How does a protein hold on to a patch that is partly greasy and partly charged? Leucines there reward a binder that buries them and shuts out water. But acidic and basic side chains sit right beside those leucines, and they pay a price if they are buried without a partner. A binder has to satisfy both at once, over a small area, and that is the problem this site poses.

The target is an ANTAR domain-containing protein from Pseudomonas; ANTAR domains are best known for binding RNA. The binder is a nanobody, a single antibody domain that reaches out with three loops, CDR1, CDR2 and CDR3. Everything you hear today is computed: a structure prediction model's score for the interface, not a laboratory assay, decides whether a design counts as stronger or weaker. Whether any of these designs really binds is unknown.

Here is the target sequence: MSFNSHKKKLLDETEPLSHRASHARSCALLVAQKLGLTRDDVIELVARQTGVDLHKPQSVAELLIALADLEKVRLGQ

And here is the nanobody we start from: QVQLQESGGGTVQPGGSLKLSCSAAPEFYSSLRSVGWFRQAPGQEREFVAGIFPEFGRTYYADSVKGRFTISRDNAMNAVYLQMNSVKAEDTAVYYCAAARVLVAKWTPESFAYWGQGTQVTVSS

The two are predicted to dock like this:
């Protein structure tokens, strides 16, 4: 699936938090692949920049914060 | 004016070794997320040689230098190095250090806003 396809699933309010979080980690993997990093490198970067741990997100609000950061990193911003 | 300083260039025999350094002031260096070495031979465009994300230590190499050149960083010394081993005549070029304040997706000259003045490497018998 593409970054945008995972983003759509992350934003789908009919899915449980655990499934939405899995899509957020898939977005991190696709950013990592674009940059030649590992998924865990990008997850660590997101945690440092936002405080959100994509392995254990506590809320949908945390996922949205992480998604915004992933989009900035993906676009070199 | 020049925020990146290259050093270590010179003349080396084929099969020999040379180590290039790229250094910056501490505050500037700490802001850099991508650092790369590029080279330009006469009549040619600048080409990517090696790159590093200093934060992660993750390295990238052009196919033409894989196994012969090693890029490294020493964040305590605010420096990035290019160890050139088994040099060949085609390695003769001006070597430039380049940097960006973002994690670059493409290791091309257009991705980098900051450039050193270059250091000459000449491989000759």
């Amino acid at each position: 699936m593409s970054f945008n396809s995972h983003k759509k699933k992350l934003l789908d309010e009919t899915e449980p938090l655990s499934h939405r979080a899995s899509h957020a980690r898939s977005c991190a993997l696709l950013v990592a692949q674009k940059l030649g990093l590992t998924r865990d490198d990008v997850i660590e970067l997101v945690a440092r920049q936002t405080g959100v741990d994509l392995h254990k997100p506590q809320s949908v609000a945390e996922l949205l914060i992480a998604l915004a950061d992933l989009e900035k990193v993906r676009l070199g911003q | 004016q020049v925020q990146l300083q290259e050093s270590g260039g010179g003349t080396v025999q084929p099969g020999g070794s040379l180590k290039l350094s790229c250094s910056a002031a501490p505050e500037f260096y700490s802001s850099l997320r991508s650092v790369g070495w590029f080279r330009q031979a006469p009549g040619q465009e600048r080409e990517f040689v090696a790159g590093i994300f200093p934060e992660f230590g993750r390295t990238y190499y052009a196919d033409s230098v894989k196994g012969r050149f090693t890029i490294s960083r020493d964040n305590a010394m605010n420096a990035v190095y290019l160890q050139m081993n088994s040099v060949k005549a085609e390695d003769t070029a001006v070597y430039y250090c380049a940097a960006a304040r973002v994690l670059v997706a493409k290791w091309t000259p257009e991705s980098f806003a900051y450039w050193g003045q270059g250091t000459q490497v000449t491989v000759s018998s």

Residues are numbered straight along each chain, not by an antibody scheme. In the starting model, CDR2 does much of the work. The binder's F53 and F56 cover the target's L37, and F56 also reaches the target's D41 and L45. The binder's E55 forms a salt bridge with the target's R48, while R58 and Y60 hydrogen-bond to the target's backbone around G36. From CDR1, R33 hydrogen-bonds to the target's Q49. From CDR3, V102, L103 and A105 lie against the target's G76, L35 and K34. Each design is compared with the incumbent, the best so far, and its mutations are carried forward only if it does better.

Design 1 makes the mutation F53→I, in CDR2, and predicted binding is weaker. In the incumbent, F53 rests its aromatic ring on the target's L37. With isoleucine, the model settles on no reliable placement, so there are no new contacts to read. Isoleucine is still greasy, so greasiness alone doesn't seem to be enough here; its smaller, branched shape may cover L37 less well. F53 stays.

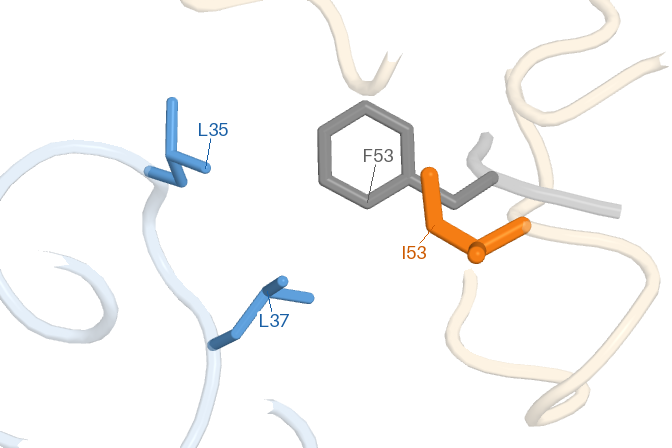
Close-up of F53→I, with the old side chain in gray, the new one in orange and the target's L35 and L37 in blue. Throughout, dashed lines are the polar contacts of just the one model drawn; the text counts only contacts that most of the models share.

Design 2 carries L103→I, in CDR3. Predicted affinity decreases. The binder's L103 sits against the target's L35, one greasy side chain on another. Isoleucine has the same number of carbons, but its branch lies closer to the backbone, and the model no longer gives a trustworthy pose. The likely reading is that shape matters at this spot as well as greasiness. The incumbent is unchanged.

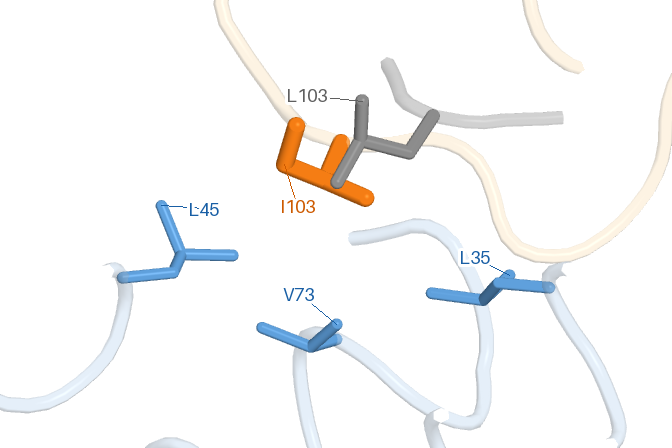
Close-up of L103→I beside the target's L35, L45 and V73.

Design 3 combines two CDR3 mutations, V102→L/V104→Y, and its predicted binding is reduced. Before the change, the binder's V102 lies against the target's G76, while V104 only grazes the target's L35. Both replacements are bigger, and added bulk may be hard to fit here, but the new pose is too uncertain to show it. Nor can we tell which of the two mutations does the harm. Neither is kept.

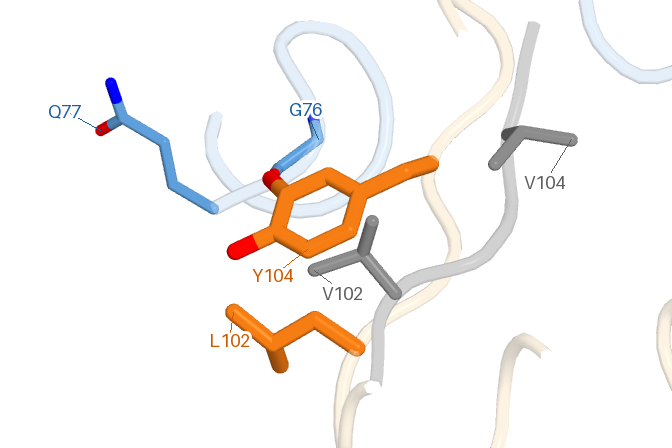
Close-up of V102→L/V104→Y beside the target's G76 and Q77.

Design 4 pairs a CDR1 mutation with a CDR2 mutation, R33→S/F53→D, and predicted binding is weaker. The incumbent's R33 hydrogen-bonds to the target's Q49, and its F53 covers the target's L37. Serine is much shorter than arginine, and aspartate would set a negative charge against a leucine, which is a poor match on general grounds. The model finds no dependable arrangement, and the two effects can't be separated. We go on with R33 and F53.

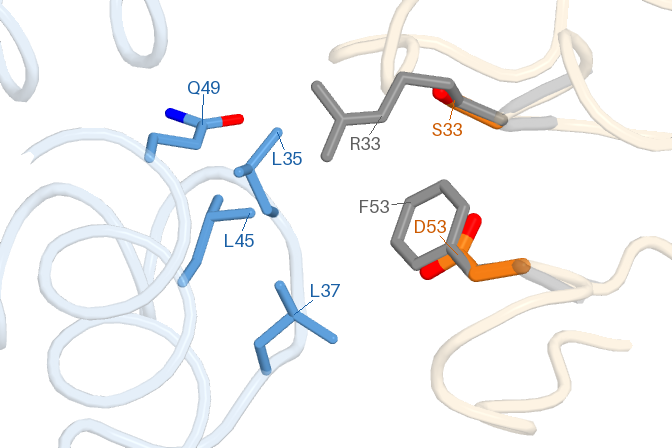
Close-up of R33→S/F53→D, laid onto the earlier design's pose, with the target's L35, L37, L45 and Q49.

Design 5 brings in F56→M/A105→L, one mutation in CDR2 and one in CDR3. Predicted affinity goes down. F56 is the broadest greasy contact in the incumbent, touching the target's L37, D41 and L45, while A105 sits on the target's K34. Methionine is greasy but floppy, and leucine adds bulk beside a lysine; either might hurt. With no firm pose for the pair, the blame stays shared, and the incumbent holds its place.

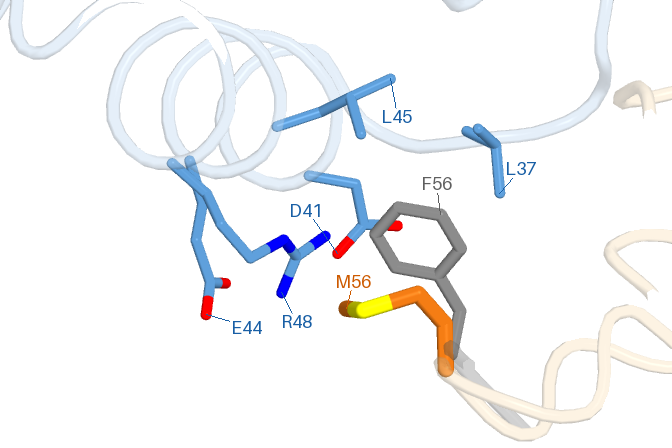
Close-up of F56→M, laid onto the earlier design's pose, with the target's L37, D41, E44, L45 and R48.

Design 6 makes the mutation F56→I, and predicted binding is far stronger. Isoleucine keeps phenylalanine's contacts with the target's L37, D41 and L45, and adds E44. Around it, the interface rearranges. The binder's R58 now forms a salt bridge with the target's D41, L103 also reaches the target's V73, and E55 turns from R48 to L45 on the target. That costs the E55–R48 salt bridge, and R33 loses its hydrogen bond to the target's Q49. My inference is that the smaller side chain lets the loop settle closer, giving R58 its charged partner. I56 is carried forward in the new incumbent.

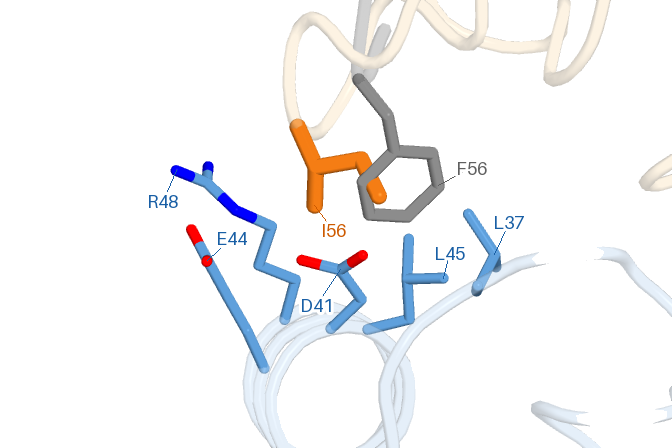
Close-up of F56→I beside the target's L37, D41, E44, L45 and R48.

Design 7 changes CDR1 with R33→K, and predicted affinity falls sharply. In this incumbent the binder's R33 lies against the target's Q49. Lysine keeps the positive charge, so charge alone can't be what the position supplies. Arginine's larger, flat end group may simply cover the glutamine better, though the lysine version has no settled pose to confirm that. R33 remains.

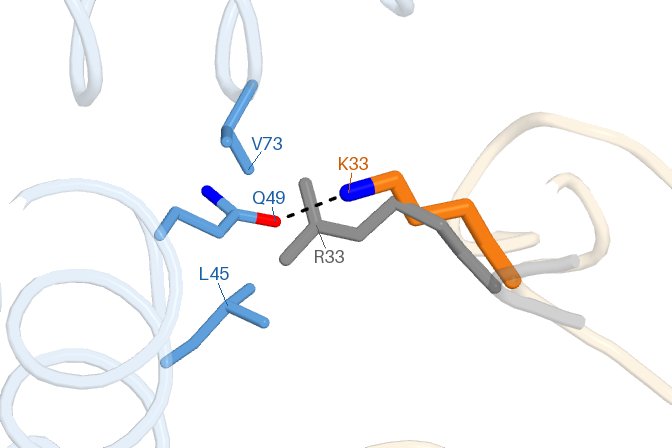
Close-up of R33→K beside the target's L45, Q49 and V73.

Design 8 tries L103→F, and predicted binding is much weaker. Here the contacts point the other way. The binder's L103 touches the target's L35 and V73; F103 touches both of those plus L45, G76 and Q77, and gains a backbone-to-backbone hydrogen bond with G76. More contact, then, but a far poorer prediction. The ring may be too bulky for the space, but the contact list itself doesn't explain the drop. Leucine stays at 103.

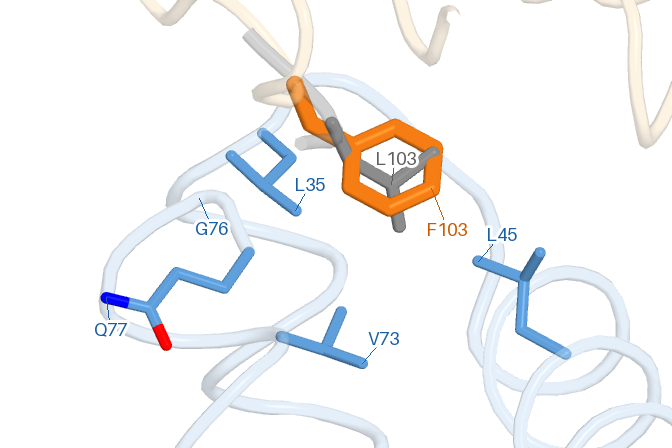
Close-up of L103→F beside the target's L35, L45, V73, G76 and Q77.

Design 9 puts a charge at the same place, L103→R. Predicted binding is greatly reduced. The leucine was sitting among greasy neighbors, the target's L35 and V73. Arginine is long and positively charged, and burying that charge against such residues is costly, which probably accounts for the result. No reliable pose emerges. The incumbent doesn't move.

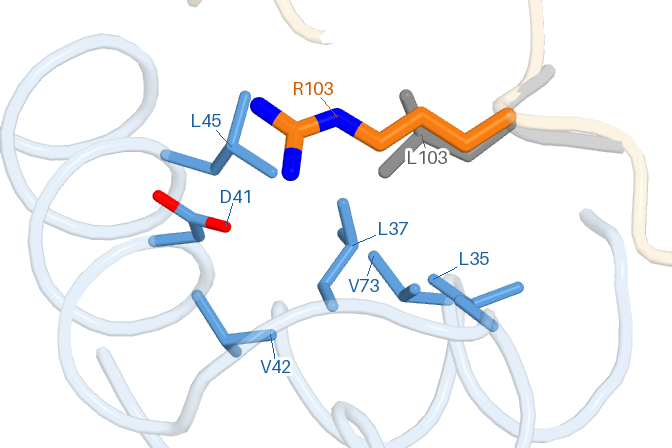
Close-up of L103→R, laid onto the earlier design's pose, with the target's L35, L37, D41, V42, L45 and V73.

Design 10 carries E55→M, in CDR2, and predicted affinity decreases by a wide margin. The binder's E55 does two jobs in the incumbent: it lies against the target's L45 and hydrogen-bonds to the target's Q49. Methionine could plausibly do the first, but its side chain is poorly suited to the second. Losing that polar partner is the likely cost, although the variant's own contacts can't be read with confidence. E55 is retained.

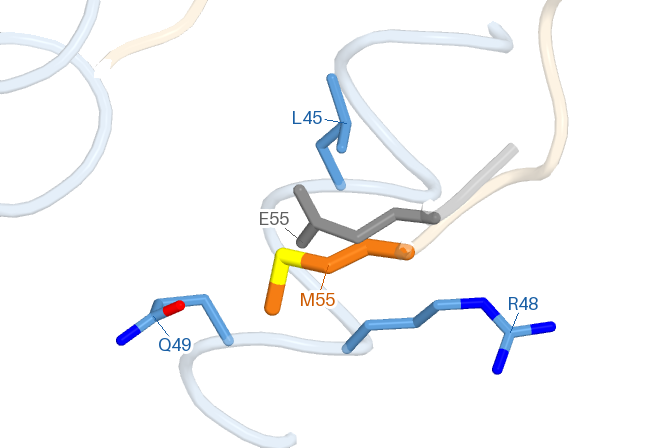
Close-up of E55→M beside the target's L45, R48 and Q49.

Design 11 returns to CDR2 with F53→M. Predicted binding is essentially unchanged. M53 still covers the target's L37, just as F53 did, while the neighboring I56 loses its own touch on L37. So an aromatic ring doesn't look essential at 53; a flexible greasy chain seems to serve about as well. A tie doesn't displace the incumbent, so F53 stays in place.

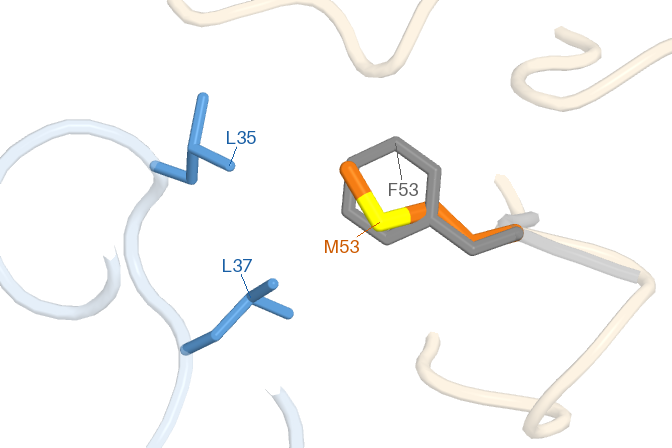
Close-up of F53→M beside the target's L35 and L37.

Design 12 trims CDR3 with L103→A, and predicted binding is far weaker. The binder's L103 contacts the target's L35 and V73. Alanine is greasy too, but it keeps only a stub of the side chain, probably too little to fill the space between them. The model offers no firm pose for it. Leucine holds the position again.

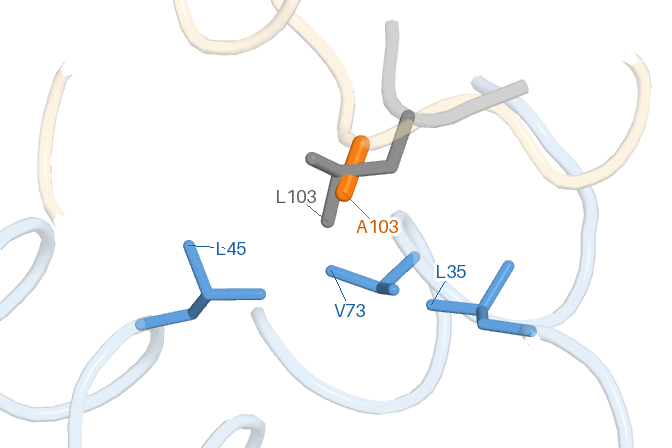
Close-up of L103→A beside the target's L35, L45 and V73.

Design 13 makes the mutation Y60→H, at the far end of CDR2, and predicted binding is improved. Yet Y60 had been hydrogen-bonding to the target's backbone at L35 and G36, and H60 makes only glancing contact with L35, G36 and L37. On paper that is a loss. Histidine is smaller, which may ease crowding, but the contacts don't account for the gain. Still, H60 joins I56 in the new incumbent.

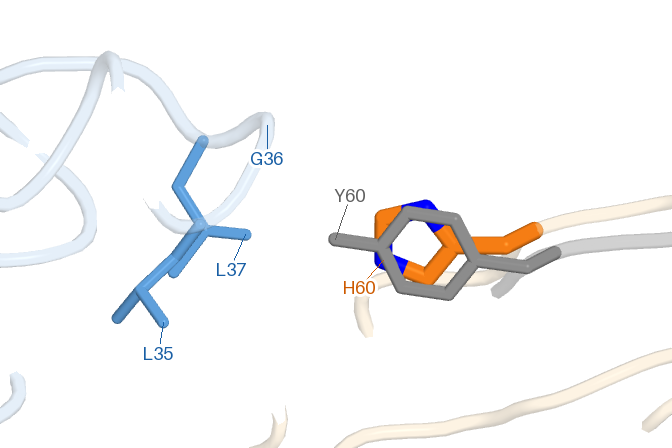
Close-up of Y60→H beside the target's L35, G36 and L37.

Design 14 goes to CDR1 with F28→L. Predicted affinity is about the same. Neither the phenylalanine nor the leucine has a steady contact with the target, and one greasy residue replaces another, so a flat result is easy to accept. The incumbent keeps F28.

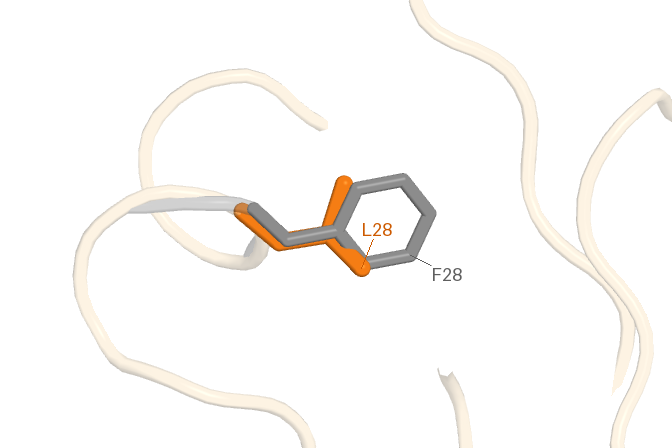
Close-up of F28→L, with no target residue near enough to be drawn.

Design 15 repeats that CDR1 mutation and adds one in CDR2: F28→L/I56→F. Predicted binding is much weaker. Since F28→L alone changed almost nothing in this same incumbent, the drop most likely comes from I56→F. Phenylalanine loses the isoleucine's contact with the target's E44. The binder's E55 regains its salt bridge with the target's R48, but gives up L45 and Q49, while R33 leaves Q49 and ends up near R48, positive beside positive. That repulsion may add to the cost. I56 stays.

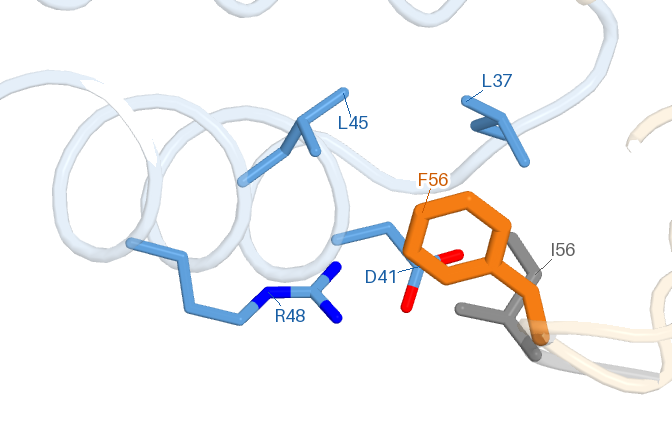
Close-up of I56→F, with the old binder laid onto the new pose, beside the target's L37, D41, L45 and R48.

Design 16 alters two CDR2 positions, I56→H/R58→G, and predicted affinity drops steeply. The binder's I56 covers the target's L37, D41, E44 and L45; its R58 touches L37 and forms a salt bridge with D41. Histidine is more polar than isoleucine, and glycine has no side chain with which to pair a charge. Both losses look expensive, but they arrive together and without a dependable pose, so neither can be singled out. Both original residues are kept.

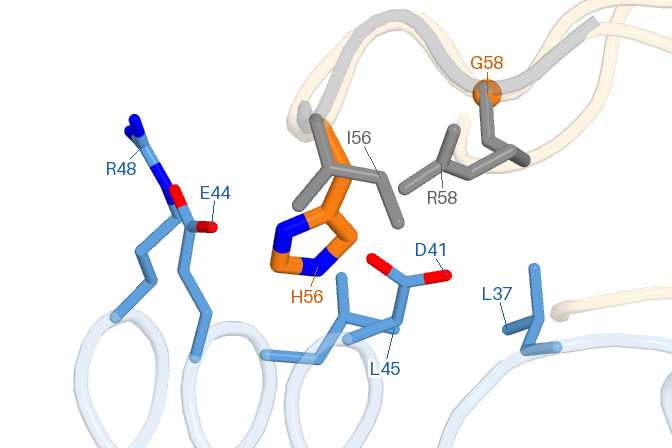
Close-up of I56→H/R58→G, laid onto the earlier design's pose, with the target's L37, D41, E44, L45 and R48.

Design 17 combines F53→L/A105→S, in CDR2 and CDR3, and predicted binding is stronger. L53 still covers the target's L37. S105 only brushes the target's K34 and L35, where A105 had rested on K34. Elsewhere, the backbone of the binder's E55 gains a hydrogen bond to the target's R48, while R58 gives up its contact with L37. Leucine may simply be a neater greasy cover than phenylalanine, but the credit belongs to the pair until someone separates them. Both mutations enter the incumbent.

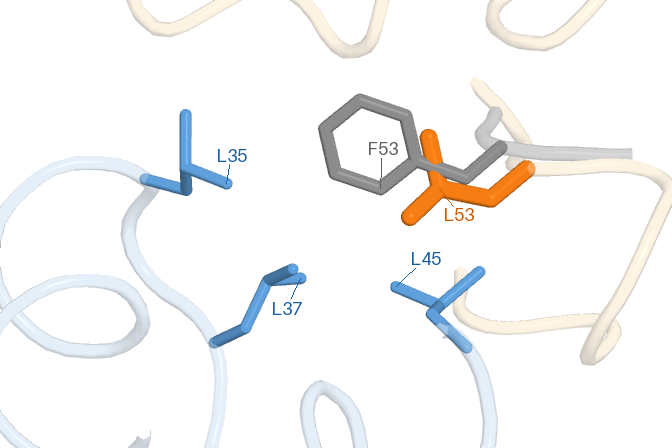
Close-up of F53→L beside the target's L35, L37 and L45.

Design 18 tests L103→Y, and predicted binding is reduced. Tyrosine keeps the leucine's contacts with the target's L35, L45 and V73, and adds G76, Q77, a hydrogen bond to Q49 and a backbone-to-backbone hydrogen bond with G76. But the surroundings pay: the binder's R33 leaves Q49, V102 leaves Q77, and the backbone of E55 loses its hydrogen bond to R48. The larger side chain probably displaces its neighbors. L103 remains.

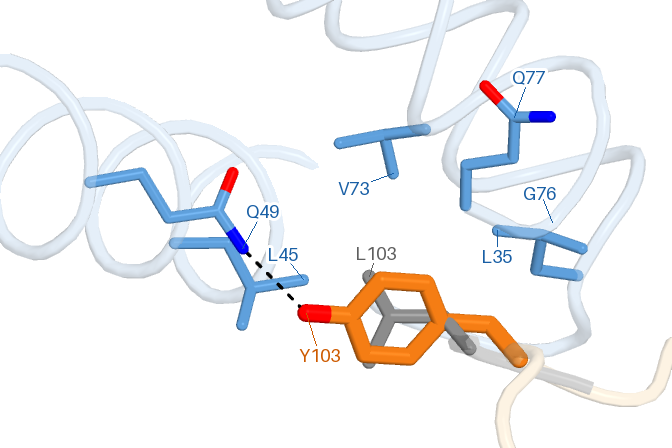
Close-up of L103→Y beside the target's L35, L45, Q49, V73, G76 and Q77.

Design 19 makes the mutation E55→N, and predicted affinity falls far below the incumbent's. N55 keeps the backbone hydrogen bond to the target's R48, as a change of side chain might well allow. What disappears is the side chain's work: the contact with the target's L45 and the hydrogen bond to Q49. The binder's R33 also comes away from Q49. Asparagine is polar but shorter and uncharged, and that probably leaves it short of what glutamate does. The incumbent keeps E55.

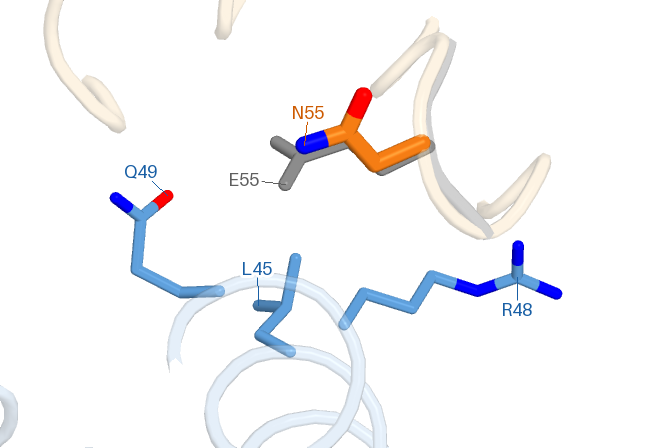
Close-up of E55→N beside the target's L45, R48 and Q49.

So the incumbent from design 17 is the best of the series, with predicted binding far stronger than the starting nanobody's. It carries four mutations, F53→L, F56→I, Y60→H and A105→S, and its interface is modelled with confidence.

The final sequence reads: QVQLQESGGGTVQPGGSLKLSCSAAPEFYSSLRSVGWFRQAPGQEREFVAGILPEIGRTHYADSVKGRFTISRDNAMNAVYLQMNSVKAEDTAVYYCAAARVLVSKWTPESFAYWGQGTQVTVSS

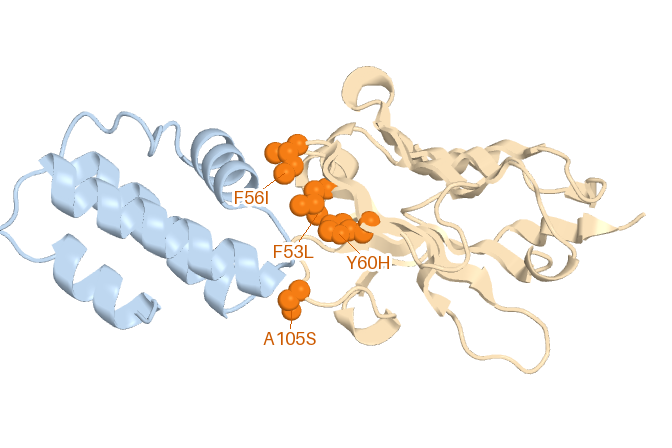
The whole final complex, with the target in pale blue, the binder in pale orange and the side chains that differ from the start as orange spheres.

What, then, do the predictions favor against this target? At the greasy center, they favor compact, well-shaped side chains over big ones. Position 56 is the clearest case: isoleucine is far better than phenylalanine when swapped in, and far worse to lose when phenylalanine returns. It lies against the target's D41, E44 and L45. Position 103 wants leucine, set among the target's L35, L45 and V73. Isoleucine, alanine, phenylalanine, tyrosine and arginine all score worse there, and the two aromatics do so despite making extra contacts. So don't judge a mutation by its contact count.

Position 53 wants a greasy cover for the target's L37, and it is more forgiving. Methionine matches phenylalanine, and leucine sits in the best design, though it arrived together with A105→S. Isoleucine is disfavored, and aspartate was only tried alongside the loss of R33.

Around that center, the predictions favor keeping the polar partners. Position 55 wants glutamate, whose side chain reaches the target's L45 and Q49; methionine and asparagine both cost a great deal. Position 33 wants arginine against Q49, since lysine's charge alone doesn't replace it. Arginine at 58 pairs with the target's D41 and looks worth keeping, but its removal was only tested together with a change at 56.

Some positions teach less. Histidine at 60 is favored for reasons the contacts don't show, and position 28 seems indifferent to phenylalanine or leucine. At 102, valine rests on the target's G76 and Q77, and enlarging it along with V104 is disfavored. In short, the predictions favor a snug greasy core of modest side chains, held in place by a glutamate and two arginines, and they disfavor bulk or charge pushed into the middle.